# A nanobody on a tail assembly chaperone: mutants and their predicted effects

The target was a tail assembly chaperone from Alphaproteobacteria, possibly one domain of the full protein. Proteins of this family help phage-type tails assemble.

Target sequence: MADRTFTITKDGDEIPVIYTDDVLSEFRENKVALVDAEIETLRDRLFDRDDPPADAPRGADTRLGIVGPLIMEALDEGKETVVAQCVLWLAARHPEITGLEIFFGQFRYVSTAGADGASSMVH

The binder was a nanobody of 120 residues, numbered here straight along the chain.

Starting binder sequence: QVQLQESGGGSVQAGGSLRLSCVASGSTAGIDEMDWYRQAPGKQRELVAGISSGGFTNYGDFVKGRFTISRDNAKNTVYLQMDSLKPEDTAVYYCAAFEGPLGVTGKQYWGHGTQVTVSS

Predicted structure:
Amino acid sequence: MADRTFTITKDGDEIPVIYTDDVLSEFRENKVALVDAEIETLRDRLFDRDDPPADAPRGADTRLGIVGPLIMEALDEGKETVVAQCVLWLAARHPEITGLEIFFGQFRYVSTAGADGASSMVH
Amino acid sequence: QVQLQESGGGSVQAGGSLRLSCVASGSTAGIDEMDWYRQAPGKQRELVAGISSGGFTNYGDFVKGRFTISRDNAKNTVYLQMDSLKPEDTAVYYCAAFEGPLGVTGKQYWGHGTQVTVSS
């Protein structure tokens, strides 16, 4: 079993989140759908829609715009358990994403595909 | 509906130990994270420790390795082992439980609290 690391950088400080393949497998089997539902419920509360319209961004997982702010809020509140659950969700749904960079009021995902990402804090 | 019942509070001398328990009953299938919070008179409530159903834990900064949270999923019970207690740890300790793995969209449940008093 190899350890996996998801690296959060917040204002220059590194916060590694370490998990094993076994932990990720358990998360996929037992929790990932529940986390999907929580993220999607937050998204729906923000946008008050049942389905996205046909002109919604295609090919982009809009849940990534919800999860980044959740990680930022959880870090500010010291809720490392929530950070870990969000990171496992990213590992399960977006394995190309290996990290998160946080600058004041903004975030960017780090991926093996080299996506720089543009972040926005929308409230 | 979920009910939380704390036990194990009491009075101890500084340097002593206590073990708090919180039993969840009712419709507990949706509960994931369970936490301990505390509130001293004149202070804001603060997180002491949390544990997910998968065993992830976190602690408030003031804990500094003195407290350990643990969980028995079969009994729907969470424990807080408190060692090296200081007078500053005197507070009412509350159990909280949260629906869903993130605890952000579901219901939150709170116990009535148990008093911990640490004498110098």

All poses and effects below were computed by a structure prediction model, not measured, and real binding may differ.

In the starting pose, the third binding loop (CDR3) lay along a target helix. The binder's Pro101 rested on the target's Lys31, Leu34 and Val35, and its Leu102 on Val35, Glu38, Gln85 and Cys86. The backbones of the binder's Leu102, Gly103 and Val104 all hydrogen-bonded to the target's Glu38. The second loop (CDR2) covered a neighboring stretch, with the binder's Phe56 against the target's Thr81, Ala84 and Leu88, and Asn58 bonded to Gly78 and Thr81. From the first loop (CDR1), the binder's Asp32 formed a salt bridge with the target's Lys31, and Glu33 met Thr81.

This design was the first current lead. Each mutant was compared with the lead of the moment.

## 1. S52L with G100V

Ser52, in CDR2, made only light contact with the target's Lys31, Thr81 and Gln85. Gly100, in CDR3, just reached the target's Glu38. Both edits put a larger, oily side chain where a small residue had been.

Binding of this binder to the target, given S52L and G100V, was predicted to drop sharply, so the lead stayed as it was. The model did not settle on a reliable placement, leaving no new contacts to read. Added bulk at two close-fitting spots may have been the trouble, but the edits were not separated.

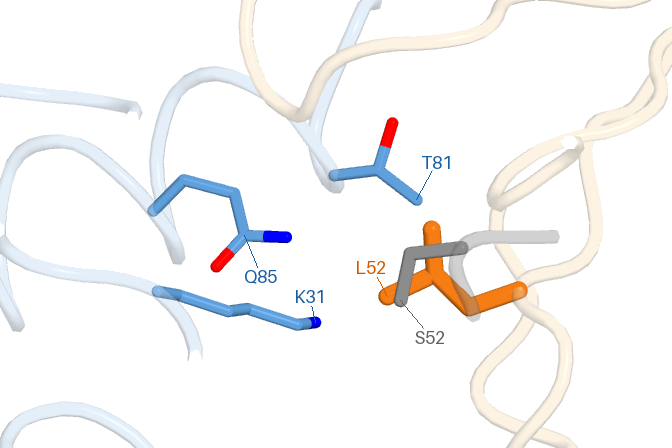
Close-up of S52L, with the old side chain in gray, the new one in orange and the target's Lys31, Thr81 and Gln85 in blue. Throughout, dashed lines are the polar contacts of just the one model drawn; some don't hold up in repeat predictions, and the text doesn't count them.

## 2. F56Y with G103L

Phe56, in CDR2, packed against the target's Thr81, Ala84 and Leu88. Gly103, in CDR3, offered its backbone to the target's Glu38. The first edit added a hydroxyl to an aromatic ring; the second gave a bare glycine a leucine side chain.

F56Y and G103L together likely made the binder, relative to the current lead, a much looser one by prediction. The lead was kept. No dependable pose emerged, and this mutant alone could not say which edit did the harm.

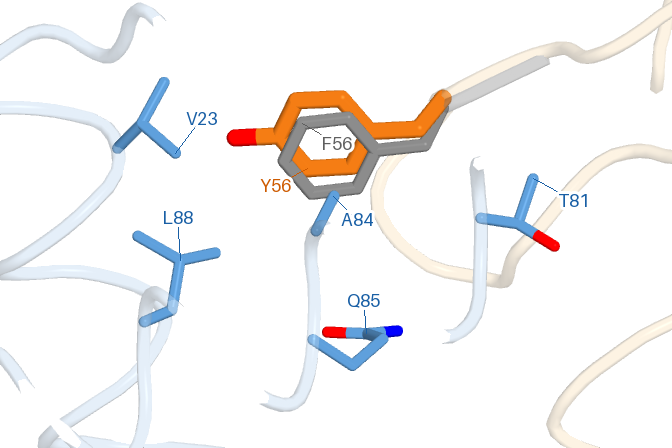
Close-up of F56Y, laid onto the earlier design's pose, with the target's Val23, Thr81, Ala84, Gln85 and Leu88.

## 3. P101Q

Pro101, in CDR3, sat on the target's Lys31, Leu34 and Val35, a patch with two oily residues beside a charged one. The edit replaced its compact ring with a longer, polar, flexible side chain.

It seems, from the prediction, that the P101Q variant bound the target far less strongly than the current lead, which therefore stood. The mutant's position on the target was too uncertain to interpret. Glutamine differs from proline in both polarity and stiffness, and either difference could have mattered.

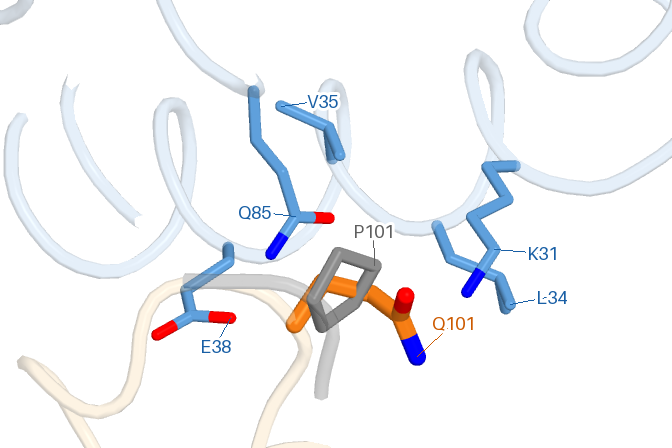
Close-up of P101Q, with the target's Lys31, Leu34, Val35, Glu38 and Gln85.

## 4. P101L

The same proline was exchanged for leucine, which is also nonpolar but lacks the ring that stiffens the backbone. The contacts at stake were again those with the target's Lys31, Leu34 and Val35.

With P101L introduced, the predicted affinity of the binder for the target fell steeply, and the lead did not change. Once more there was no trustworthy interface to describe. Since leucine is oily, lost oiliness cannot be the whole explanation at this position; the loss of proline's rigidity, common to both mutants, is a plausible one.

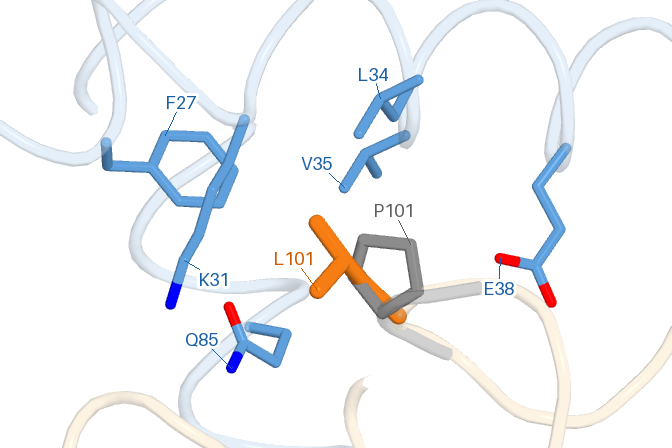
Close-up of P101L, with the target's Phe27, Lys31, Leu34, Val35, Glu38 and Gln85.

## 5. F56Y

Here the tyrosine edit stood alone, with Gly103 left in place. Phe56 still packed on the target's Thr81, Ala84 and Leu88 in the lead.

The F56Y variant of the binder was predicted to engage the target far less strongly than the current lead did. Phe56 was retained. The model gave no firm pose, so the fate of those contacts is unknown. The single added hydroxyl probably suited this partly oily surface poorly.

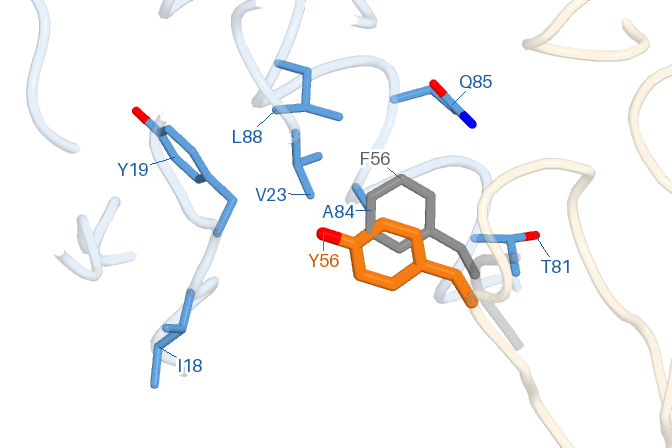
Close-up of F56Y, with the target's Ile18, Tyr19, Val23, Thr81, Ala84, Gln85 and Leu88.

## 6. S52T with V104G

Ser52 lightly touched the target's Lys31, Thr81 and Gln85; threonine adds one methyl group there. Val104, in CDR3, packed on the target's Glu38 and Leu42 while its backbone bonded to Glu38. Glycine removes that side chain altogether.

Our model suggested that S52T with V104G severely hinders recognition of the target, and neither edit was carried forward. The predicted arrangement was too unsure to list contacts. Losing the valine side chain would remove oily surface facing Leu42, a likely contributor, though the pair was not split here.

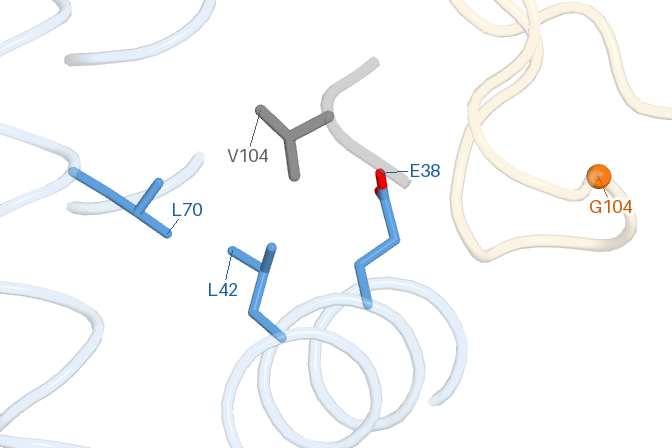
Close-up of V104G, laid onto the earlier design's pose, with the target's Glu38, Leu42 and Leu70.

## 7. V104L

Val104 was now replaced by leucine, an oily side chain one carbon longer. The valine had packed on the target's Glu38 and Leu42.

Binding of this binder to the target, given V104L, was predicted to rise, and the mutant became the current lead. Leu104 kept its backbone bond to the target's Glu38, stayed on Leu42 and reached Leu70 as well. The backbone of the binder's Thr105 also gained a bond to Glu38, while Phe56 lost its packing on Thr81 and Leu102 its packing on Cys86. The longer side chain probably filled the oily area between Leu42 and Leu70 better.

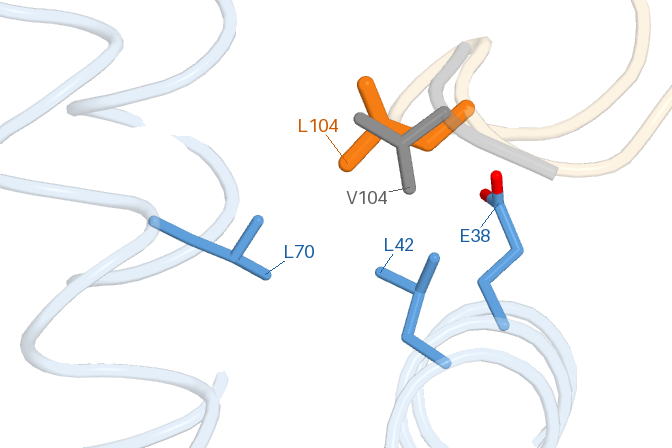
Close-up of V104L, with the target's Glu38, Leu42 and Leu70.

## 8. G50Y with S53A

With Leu104 in place, two CDR2 residues were altered. Gly50 only grazed the target's Thr81, and tyrosine is far larger. Ser53 hydrogen-bonded to the target's Lys31, which alanine's side chain cannot do.

G50Y and S53A together likely made the binder, relative to the current lead, a much looser one in the model's estimate. The lead remained the V104L design. No convincing placement was found. Crowding by the tyrosine is one possible cause and the lost polar contact another; the test did not tell them apart.

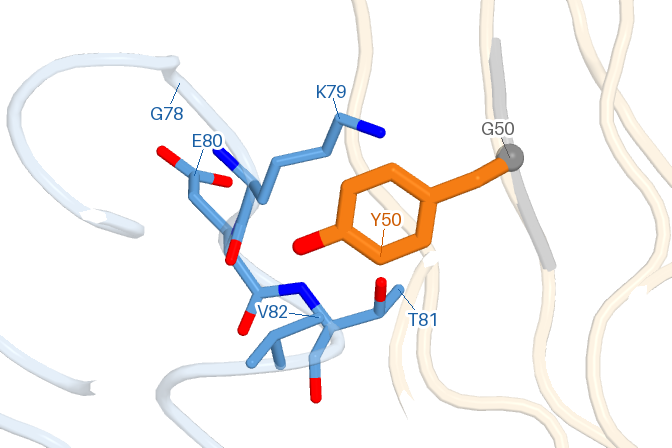
Close-up of G50Y, laid onto the earlier design's pose, with the target's Gly78, Lys79, Glu80, Thr81 and Val82.

## 9. E33I with N58Q

Glu33, in CDR1, hydrogen-bonded to and packed on the target's Thr81. Isoleucine swaps its negative charge for an oily side chain. Asn58, in CDR2, packed on the target's Glu80 and Thr81 and bonded to Thr81 and the backbone of Gly78. Glutamine keeps the amide but is one carbon longer.

It seems, by prediction, that the variant with E33I and N58Q bound the target more strongly than the current lead. Both edits were carried forward. Ile33 only brushed the target's Thr81 and Val82, whereas Gln58 packed on Lys79, Glu80 and Thr81 and bonded to the backbones of Glu80 and Thr81 as well as to Thr81's side chain. Phe56 regained Thr81, and Leu102 regained Cys86. Glutamine's greater reach may have helped, but the gain belongs to the pair.

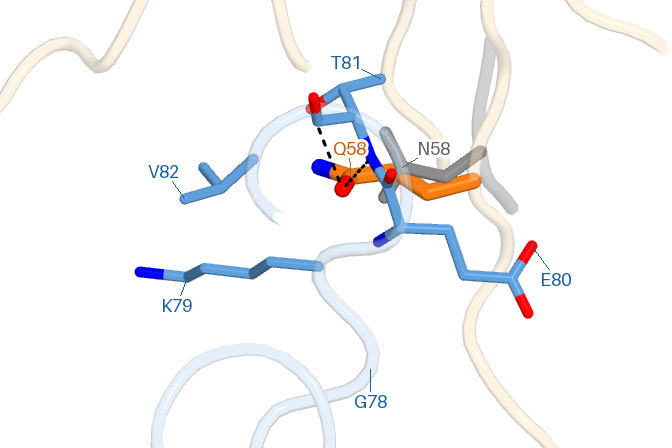
Close-up of N58Q, with the target's Gly78, Lys79, Glu80, Thr81 and Val82.

## 10. S53G

Ser53 still held its hydrogen bond to the target's Lys31. Glycine has no side chain with which to make it.

With S53G introduced, the predicted affinity of the binder for the target fell, though without the collapse of the pose seen in several earlier mutants. Ser53 was kept. Gly53 merely skimmed Lys31, and Leu104 lost its packing on the target's Leu42, while the backbone of Pro101 gained a bond to Gln85. In this lead, the missing polar contact probably carried some cost.

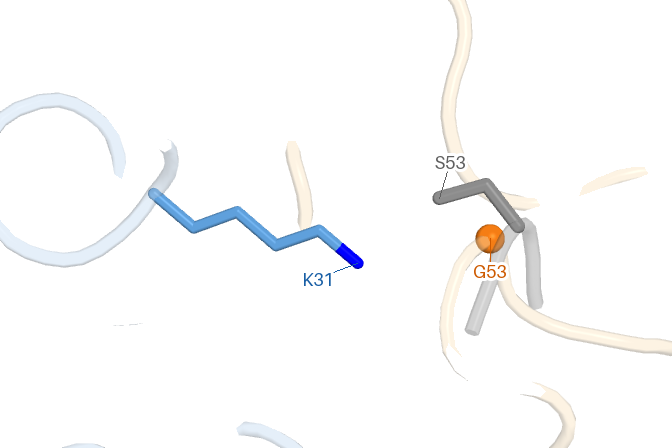
Close-up of S53G, with the target's Lys31.

## 11. S52T

Threonine returned at position 52, this time without a change at 104. In the current lead, Ser52 had only a faint contact with the target's Thr81 and Gln85.

The S52T variant of the binder was predicted to engage the target more strongly than the current lead did, and Thr52 was carried forward. It now packed on both Thr81 and Gln85. Ile33 settled on Thr81, Phe56 reached Tyr19, and Pro101's backbone bonded to Gln85; Phe56 gave up Thr81 and Leu102 gave up Cys86. The extra methyl group likely filled a small space that serine had left.

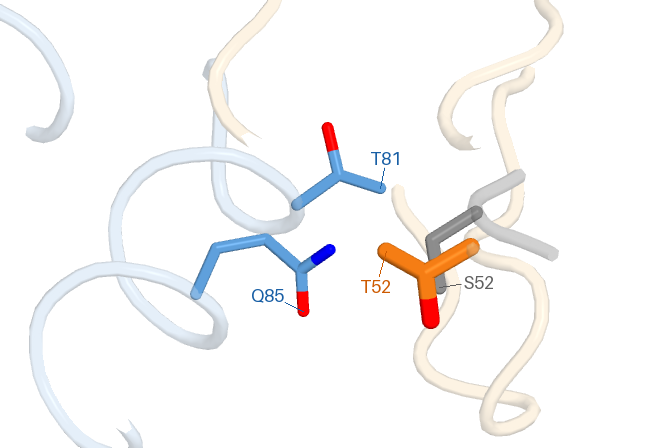
Close-up of S52T, with the target's Thr81 and Gln85.

## 12. S53G

The glycine edit was repeated beside Thr52. Ser53 was again hydrogen-bonded to the target's Lys31.

Our model suggested that S53G does not affect recognition of the target in this setting; the lead was left unchanged. Gly53 had no lasting contact with the target. Phe56 gained packing on Val17 and Ile18, and Ile33 on Gln85, while Gln58 lost Glu80 and Thr105 lost its bonds to Glu38. These gains and losses may have offset one another.

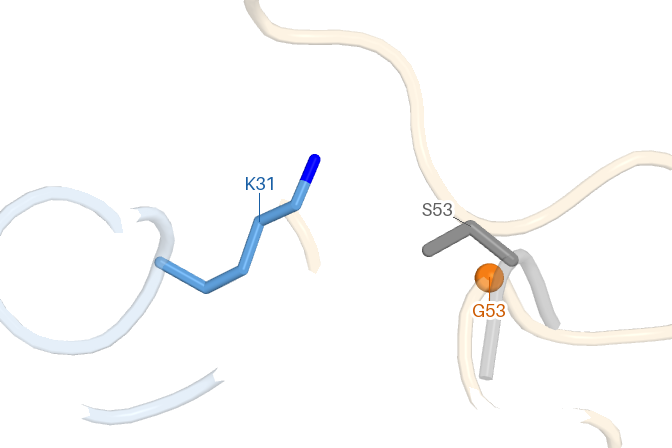
Close-up of S53G, with the target's Lys31.

## 13. F98P

Phe98 lies at the start of CDR3 and had no steady contact with the target. The edit replaced a large aromatic side chain with proline's small, rigid ring.

Binding of this binder to the target, given F98P, was predicted to rise, and Pro98 joined the lead. It did not touch the target either. Elsewhere, the backbone of the binder's Ile31 bonded to the target's Lys31, Asp32 packed on Lys31, and Ile33 packed on Gln85. Ser53 lost its bond to Lys31, Leu104 its packing on Leu42, and Thr105 its backbone bond to Glu38. Any benefit must be indirect, perhaps through loop shape; the contacts do not settle it.

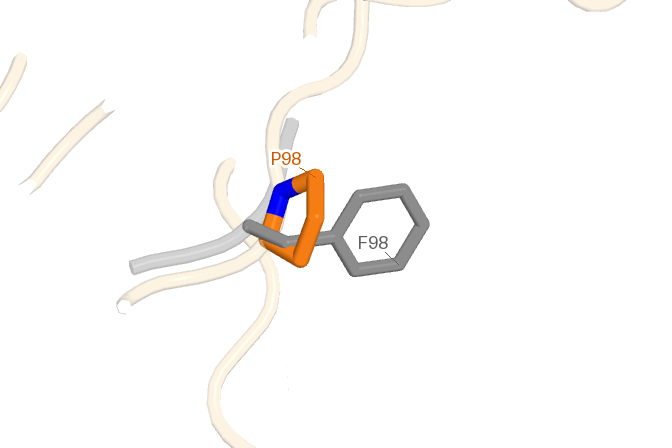
Close-up of F98P, where no target residue lies close enough to be drawn.

## 14. T57Y

Thr57, in CDR2, lay at the margin of the interface, just meeting the target's Glu80 and Thr81. Tyrosine offered a much larger aromatic surface.

T57Y likely made the binder, relative to the current lead, neither tighter nor looser by prediction, and Thr57 was retained. Tyr57 had the same marginal contact with Glu80 and Thr81, so its added size apparently found little to rest on.

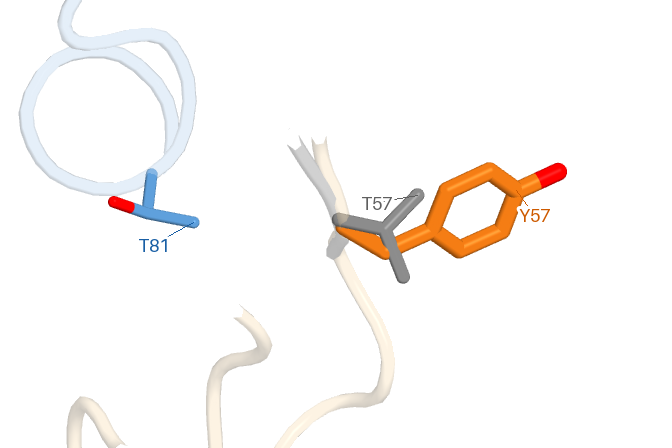
Close-up of T57Y, with the target's Thr81.

## 15. E99N

Glu99, in CDR3, came only slightly near the target's Glu38. Asparagine removes its negative charge and is shorter.

It seems, from the model, that the E99N variant bound the target about as strongly as the current lead, so Glu99 stayed. Asn99 kept the same slight contact with Glu38. At so peripheral a position, charge probably counts for little.

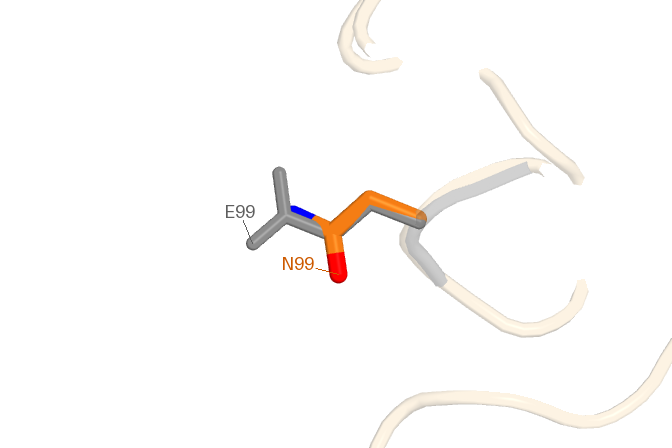
Close-up of E99N, where no target residue lies close enough to be drawn.

## The resulting design

The best design overall was the lead from mutant 13, carrying E33I, S52T, N58Q, F98P and V104L. Its predicted binding was far better than that of the starting design, with a confidently placed interface.

Final binder sequence: QVQLQESGGGSVQAGGSLRLSCVASGSTAGIDIMDWYRQAPGKQRELVAGITSGGFTQYGDFVKGRFTISRDNAKNTVYLQMDSLKPEDTAVYYCAAPEGPLGLTGKQYWGHGTQVTVSS

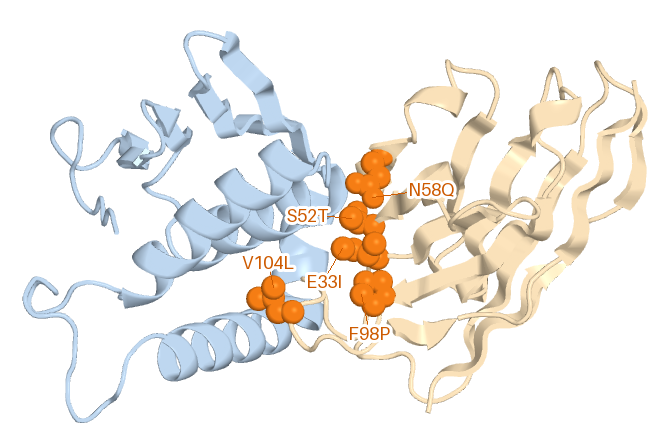
The whole final complex, with the target in pale blue, the binder in pale orange and the side chains that differ from the start as orange spheres.

## What this target wants from a binder

The predictions favor a CDR3 that lies along the target helix containing Lys31, Leu34, Val35, Glu38 and Leu42. Proline at 101 is the clearest requirement there, since both a polar and an oily replacement were predicted to do great harm. Position 104 favors leucine, whose length suits the oily surface near Leu70. Glycine there looks risky, though it was tried only alongside S52T. The backbones of residues 102 to 104 should stay free to bond with Glu38.

In CDR2, position 56 calls for phenylalanine: it ends up against Val17, Ile18, Tyr19, Ala84 and Leu88, and tyrosine was strongly disfavored even alone. Position 52 favors threonine, small but able to pack on Thr81 and Gln85; leucine was disfavored only in a pair. Glutamine at 58 and isoleucine at 33 are favored together, with their separate shares unknown.

Position 53 is more forgiving: glycine cost something before Thr52 was present and nothing noticeable after. Positions 57 and 99 tolerated their single edits. Proline at 98 is favored without touching the target, a reminder that a useful edit need not sit at the interface. Bulk at glycines 50, 100 and 103 is best treated with caution, as each was enlarged only in combination with another edit.